# Shaping a minibinder against a bacterial PqqD family protein

The starting design is a 74-residue minibinder that lays its first and third helices against strands and loops of a bacterial PqqD family protein. All structures and binding effects here are computed rather than measured.

Target: MAKENIYRKKDEIVARKIADETILVPIRGKLADMQRIFSLNPVADFIWTQLEKETPVEKILSLMIDEFDVEEKKAEEDLLELIDDFLTENLIEKVA

Starting design: MTEEEKKEVAKEIKEAIKKINELYEEAEEGGDVEEVKEKIEDILAGLYEMAEGYEDALEVVKDLEENFERFKNQ

The two are predicted to dock like this:
């Protein structure tokens, strides 16, 4: 996965905050295969928020390290894994 | 409402979401769709009662219900 890639949220996903977590609910548009509802911890929520701005992955990594004071290699592994999860669940798409 | 009460409501909503996801998967895999609908309706009714007075939680429950309406109308 190239670090200069840019991803964006699908229009069909509504995000709501409750307590310290964000809930992603697919309720807009017609997505016959999107019924799953997701809960994001604070780190995942931070990353999800950056995708609204169409920020390149490498920039998101830098922001993540600054925000959470996490070791760079670990942060990169976690970020790329999360992006892959979002893609697999059809929550985001690569910007063409 | 106290912070502890809010945390408990949030916990119940997350547990309900897990159950709802499992029920959707059961229906997708050939399970009894009408039974799944009834179980989810019961879950949502309970969530509405529990979330009363907690506006952020009520917004989530309303979104869950709208998500369910898409399922029911398939």
């Amino acid at each position: 996965m190239a670090k200069e890639n840019i991803y964006r949220k699908k229009d069909e996903i509504v995000a709501r905050k409750i307590a310290d977590e964000t809930i992603l609910v697919p309720i807009r548009g017609k997505l016959a295969d999107m019924q799953r509802i997701f809960s994001l911890n604070p780190v995942a929520d931070f990353i999800w928020t950056q995708l609204e701005k169409e920020t390149p992955v490498e920039k998101i990594l830098s922001l993540m390290i600054d925000e959470f004071d996490v070791e760079e290699k670990k942060a990169e592994e976690d970020l790329l894994e999360l992006i892959d999860d979002f893609l697999t669940e059809n929550l985001i798409e690569k910007v063409a | 409402m106290t912070e502890e009460e809010k945390k408990e409501v949030a916990k119940e909503i997350k547990e309900a979401i897990k159950k709802i996801n499992e029920l959707y998967e059961e229906a997708e895999e050939g399970g009894d769709v009408e039974e799944v609908k009834e179980k989810i309706e019961d879950i949502l009714a309970g969530l509405y009662e529990m979330a009363e007075g907690y506006e952020d939680a009520l917004e989530v429950v309303k979104d869950l219900e709208e998500n369910f309406e898409r399922f029911k109308n398939q």

Residues belong to the binder unless marked as the target's. On helix 1, Ile17 rests on target Ile23 and Ile37, Lys14 forms a salt bridge with target Glu21, and Asn21 hydrogen-bonds to the backbone of target Ile37. Helix 3 runs across target Arg16, Val25 and Ile27. This design is the first baseline, the running best against which each trial is compared.

## Trial 1: L64P

Leu64, in helix 3, leans on target Ile37. Can proline take its place?

Result: A large predicted loss, with no reliable pose. Proline lacks a backbone NH and probably disrupts this interface helix.

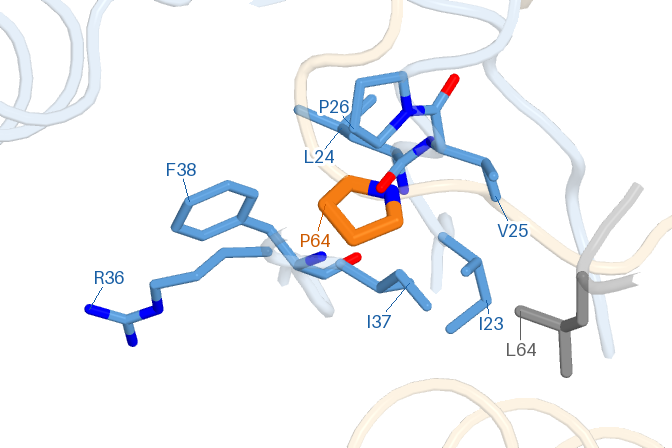
L64P laid onto the earlier pose near target Val25 and Ile37, with the old side chain gray, the new orange and target residues blue. Each close-up shows one of several predicted models, with close polar atoms joined by dashes; some don't hold up in repeat predictions, and the text doesn't count them.

## Trial 2: A57L/E66Q/N67D

On helix 3, Ala57 grazes target Ile18 and Glu66 meets target Ile27. Asn67 touches target Val25 and Ile37 and hydrogen-bonds to target Pro26's backbone. What if all three change?

Result: The calculation strongly disfavors this, and placement is uncertain. Aspartate cannot donate asparagine's hydrogen bond, one possible cause.

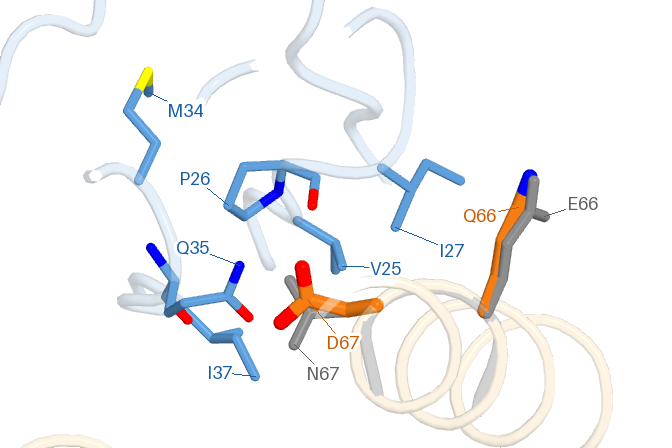
N67D/E66Q laid onto the earlier pose near target Pro26 and Ile27.

## Trial 3: A57T/N67L/R70K/F71Y

Further along helix 3, Arg70 hydrogen-bonds to the target backbone at Pro26 and Leu31, and Phe71 brushes target Gln35. What follows from mutating both alongside Ala57 and Asn67?

Result: The variant comes out behind in the prediction. Leu67 and Lys70 only pack against target Ile27, so lost backbone bonds may be responsible.

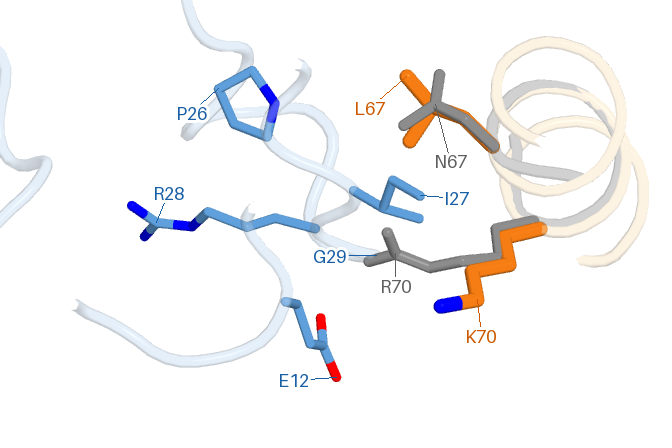
N67L/R70K near target Pro26 and Ile27, with the old binder laid onto the new pose.

## Trial 4: D63Q/E66Q/Q74H

Asp63 forms a salt bridge with target Arg16, Glu66 meets target Ile27, and terminal Gln74 skims target Ala32 and Gln35. How do two amides and a histidine fare?

Result: They are predicted to diminish binding. Without a dependable pose, the cause stays open.

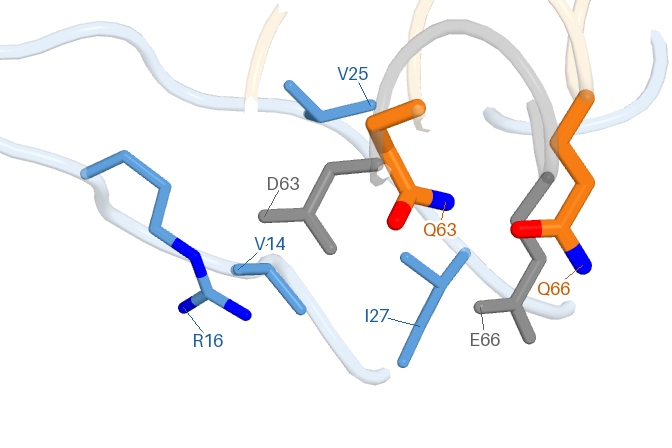
D63Q/E66Q near target Arg16 and Ile27.

## Trial 5: K18D

Lys18, in helix 1, has no lasting target contact. Does reversing its charge matter?

Result: A predicted gain, so K18D enters the baseline. Asp18 makes no steady contact either, but Leu64 now reaches target Val25, and Arg70 packs against target Arg28 and Leu31. The effect appears indirect.

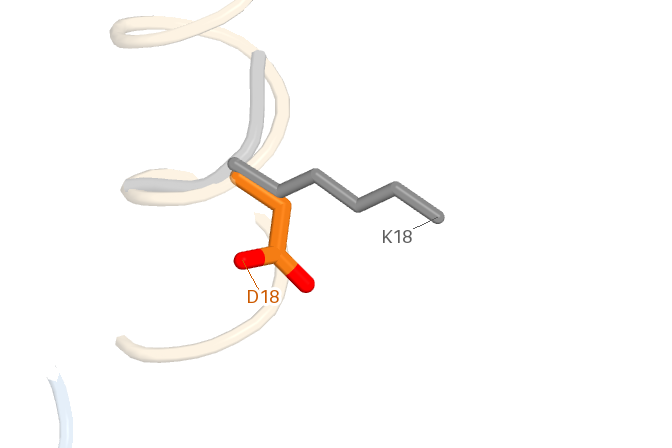
K18D, with no target residue close enough to draw.

## Trial 6: E59L/F68E/R70M

On helix 3, Glu59 grazes target Arg16 and Phe68 target Gln35, while Arg70 now bonds to the target backbone at Pro26, Arg28 and Met34. What does replacing them do?

Result: The variant is far inferior by the score and has no trustworthy pose. Methionine cannot make arginine's bonds, though a charge replacing Phe68 might also unsettle the fold.

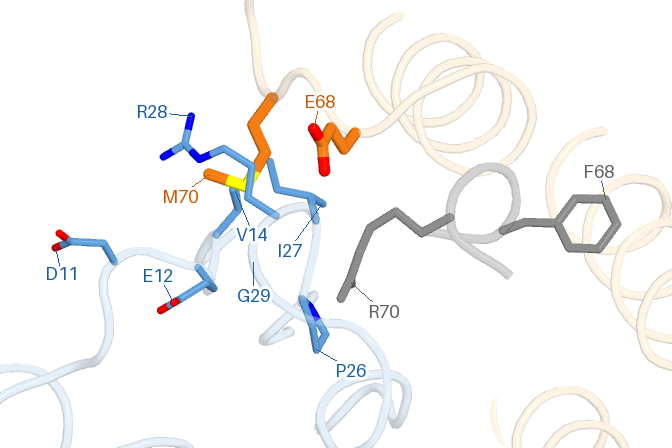
R70M/F68E laid onto the earlier pose near target Pro26 and Arg28.

## Trial 7: D63A/L64M/R70V

Asp63 pairs with target Arg16, Leu64 touches target Val25 and Ile37, and Arg70 bonds to the target's loop. What if all three positions are nonpolar?

Result: The calculation favors the set, which joins the baseline. Ala63 sits on target Val14 and Val25, Met64 on target Ile37, and Val70 on target Met34. Nonpolar packing may outweigh the lost polar bonds, though no single mutation can be credited.

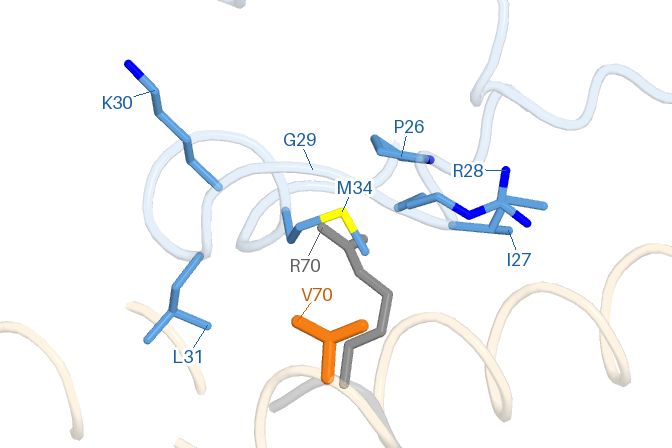
R70V near target Leu31 and Met34.

## Trial 8: K6R/K7R/K62E/N67Q

Lys6 and Lys62 lack steady contacts, and Lys7 brushes target Ala19. Asn67 bonds to the target backbone at Pro26 and Met34. What comes of swapping these lysines and lengthening the amide?

Result: The mutations are predicted to boost binding and are carried forward. Gln67 bonds to the target backbone at Pro26 and Arg36 and lies against target Val25 and Gln35. Its longer reach may suit this loop, but its contribution is not isolated.

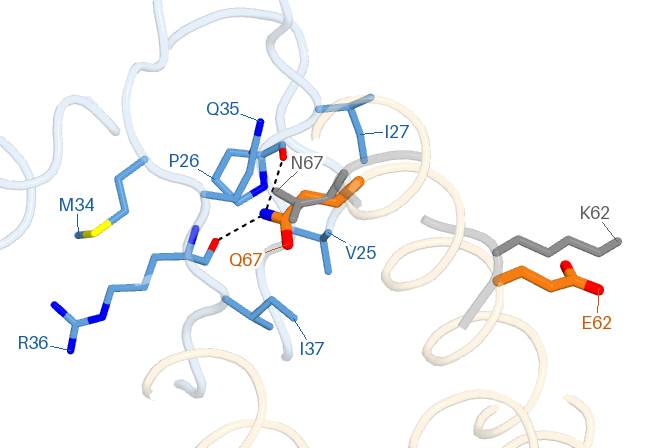
N67Q/K62E with target Pro26, Gln35 and Arg36.

## Trial 9: E4A/E12N/E28Q/M50V

Of these positions, only Glu28 in helix 1 holds a contact, with target Met34. Does shedding three acids and shortening Met50 register?

Result: The prediction is about level, and the baseline stays. Gln28 hydrogen-bonds to target Gln35, perhaps an even trade.

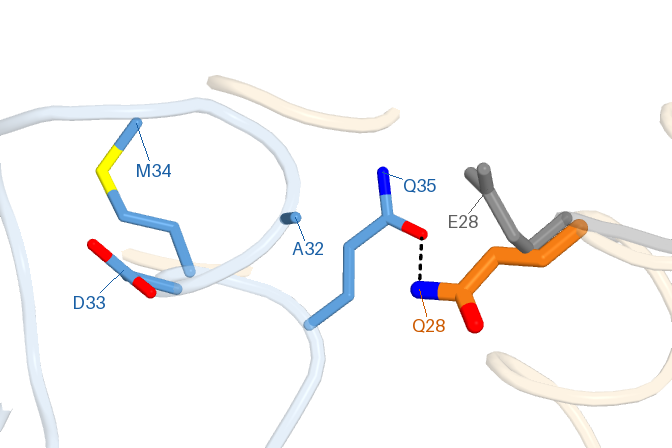
E28Q near target Met34 and Gln35.

## Trial 10: E28I/M64F/Q67F

Glu28 touches target Met34, Met64 meets target Ile37, and Gln67 bonds to the target backbone. How do bulky hydrophobic replacements compare?

Result: They fall far behind in the prediction. Ile28 keeps its contact and both rings reach target Val25 and Ile37, but Phe67 makes no hydrogen bonds, a likely cost.

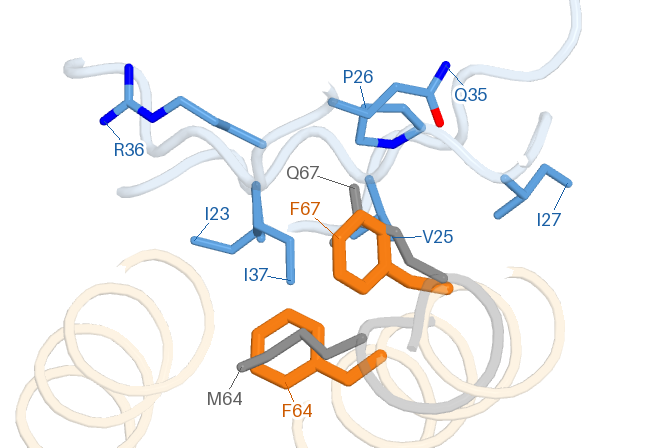
Q67F/M64F near target Val25, Pro26 and Ile37.

## Trial 11: T2S

Thr2 precedes helix 1 and has no stable target contact. Does its methyl group count?

Result: The calculation sees little difference, and Thr2 stays. Serine likewise holds no contact.

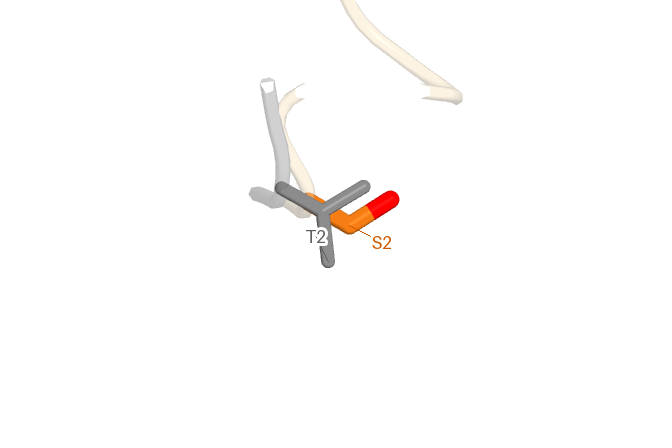
T2S, with no target residue within drawing range.

## Trial 12: E28Y/V60K/E66Q

Val60, in helix 3, nestles against target Arg16, Ile18 and Ile23. Glu28 and Glu66 touch target Met34 and Ile27 respectively. What happens when all three are exchanged?

Result: Predicted binding diminishes sharply. The new residues keep those partners, but Ala10 and Tyr54 lose target Ile18. Lysine's charge plausibly sits poorly beside an arginine and two isoleucines.

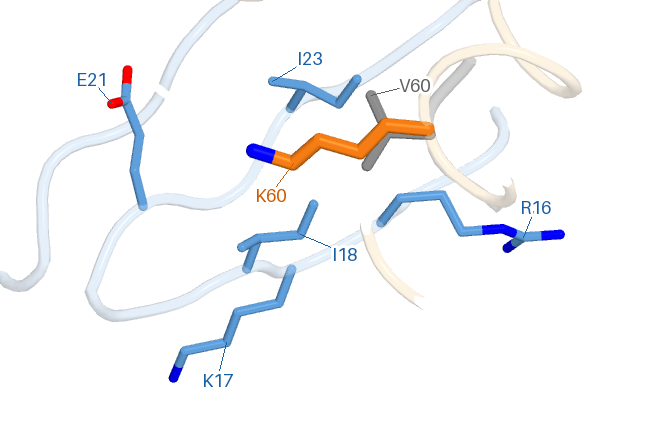
V60K near target Arg16, Ile18 and Ile23.

## Trial 13: I13L/E28V/E59N/V60D

Ile13 lightly touches target Ile18, and Glu59 target Arg16. What if they and Glu28 change while Val60 becomes an acid?

Result: A heavy predicted loss, with no settled pose. Burying aspartate against the target's isoleucines may cost more than pairing with target Arg16 could repay.

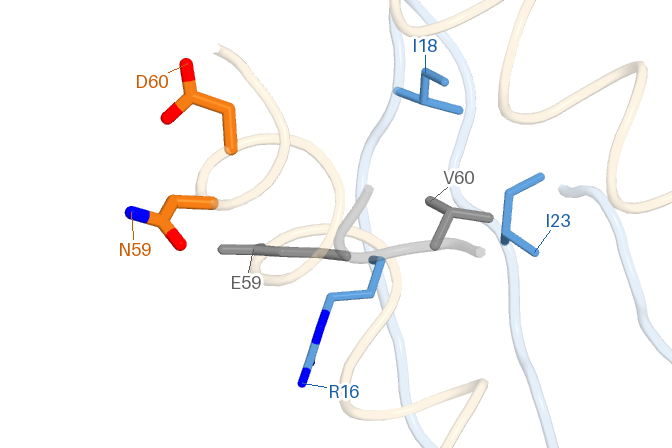
V60D/E59N laid onto the earlier pose near target Arg16 and Ile18.

## Trial 14: D56S/V60M/E66K/Q67L

Asp56, in helix 3, skims target Lys17. How does mutating it with the interface residues Val60, Glu66 and Gln67 play out?

Result: This set is strongly disfavored by the calculation. Met60 loses target Ile18, and Leu67 packs against the target's loop without bonding to its backbone. Either could contribute.

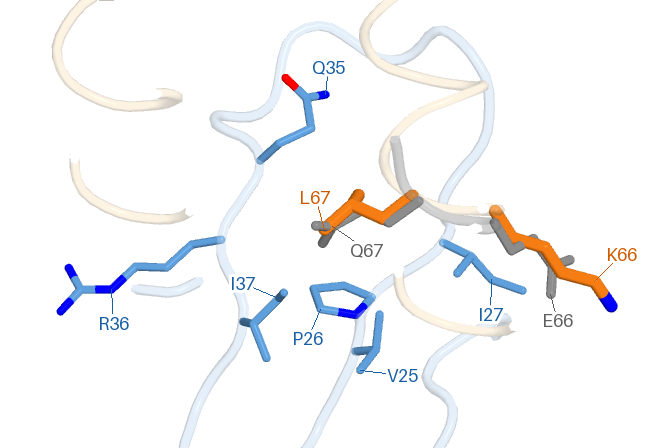
Q67L/E66K near target Pro26, Ile27 and Arg36.

## Trial 15: I13V/I20Y/N21I/Q67D

In helix 1, Ile13 grazes target Ile18 and Ile20 target Ile37. Asn21 and Gln67 both bond to the target backbone. What does replacing all four bring?

Result: The design is far inferior by the score and cannot be placed reliably. Losing both amides is a plausible reason.

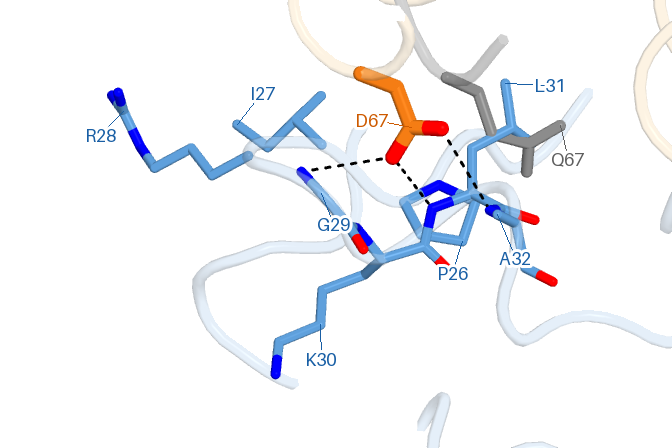
Q67D near target Pro26, Ile27 and Arg28.

## Trial 16: E28D/M64F/F71W

Glu28 meets target Met34, Met64 rests on target Ile37, and Phe71 brushes target Gln35. What do a shorter acid and two larger residues offer?

Result: A near tie in the prediction, so the baseline holds. Asp28 keeps its partner, Phe64 covers target Ile23, Val25 and Ile37, and Trp71 lies on target Gln35. Phe64 seems tolerated, which points toward Q67F in trial 10.

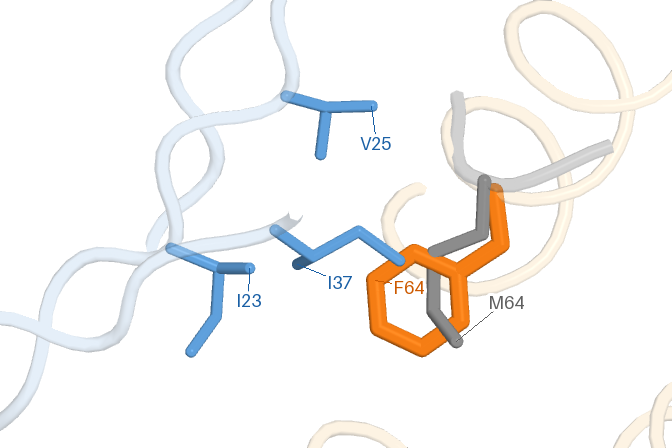
M64F near target Ile23, Val25 and Ile37.

## Trial 17: K37A

Lys37, on helix 2, makes no persistent target contact. What does trimming it do?

Result: Predicted binding hardly moves, probably because Ala37 is also outside the interface. The mutation is not kept.

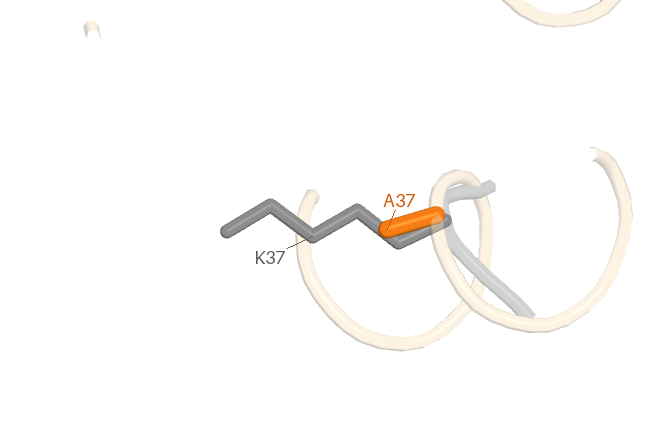
K37A, with no target residue near enough to show.

## Trial 18: E4A

Glu4, early in helix 1, has no steady target partner. How does alanine fare on its own?

Result: The calculation is essentially indifferent, as in trial 9. Ala4 gains no contact, and the baseline stands.

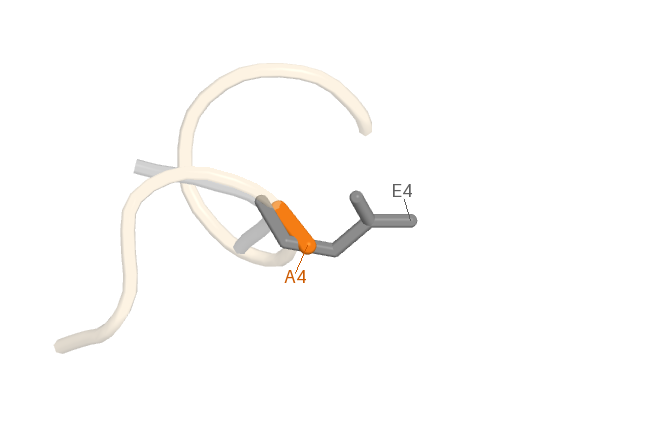
E4A, with no target residue close enough to appear.

## Trial 19: A10F/Y24A/Q74M

On helix 1, Ala10 touches target Ile18 and Tyr24 target Gln35, while Gln74 skims the target's loop. What if their bulk is redistributed?

Result: A large predicted loss. Phe10 spreads over target Ile18, Ala19 and Glu21, Ala24 meets target Met34, and Met74 finds target Leu31. Tyr54 loses target Ile18 and Glu28 nears the like-charged target Asp33, suggesting an unfavorable shift in seating.

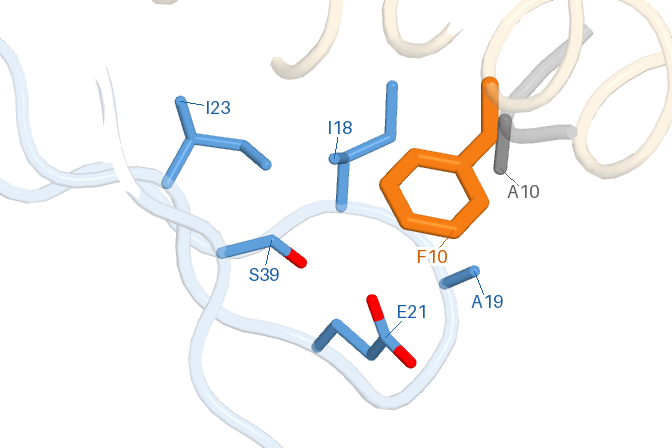
A10F near target Ile18, Ala19 and Glu21.

## The final design: K6R/K7R/K18D/K62E/D63A/L64M/N67Q/R70V

The best design emerges from trial 8, includes the mutations of trials 5 and 7, and comes out far ahead of the start in the prediction, with a confidently modelled interface.

Final design: MTEEERREVAKEIKEAIDKINELYEEAEEGGDVEEVKEKIEDILAGLYEMAEGYEDALEVVEAMEEQFEVFKNQ

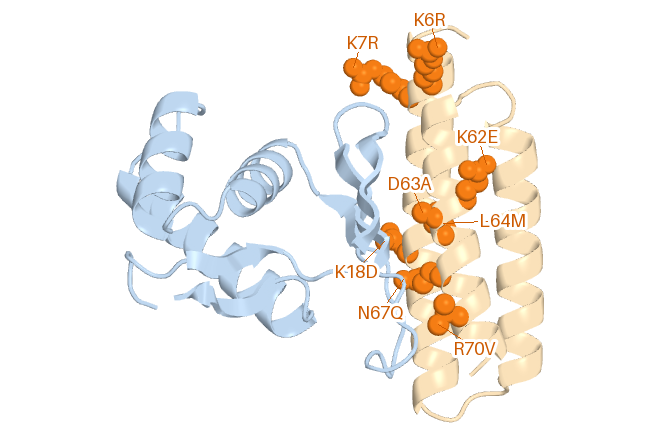
The final complex, with the target pale blue, the binder pale orange and side chains differing from the start as orange spheres.

## What does this target want from a binder?

The predictions favor neutral amides that hydrogen-bond to the target's loop backbone: Gln67 to target Pro26 and Arg36, and Asn21 to target Ile37. Every variant with aspartate, leucine or phenylalanine at binder position 67 falls behind, although each carries other mutations.

They also favor nonpolar cover for the target's Ile18, Ile23, Val25 and Ile37, supplied by Ala10, Ile17, Tyr54, Val60, Ala63 and Met64, with room for phenylalanine at 64. Around this patch, Lys14 pairs with target Glu21, Tyr24 meets target Gln35, and Glu66 meets target Ile27. The polar bonds of Asp63 and Arg70 appear dispensable.

The predictions argue against proline at binder position 64 and, less certainly because the mutations come in groups, against charge or extra length at 60 and against replacing Glu66. Extra packing alone brings no assured predicted gain, especially when it costs the backbone bonds at 67.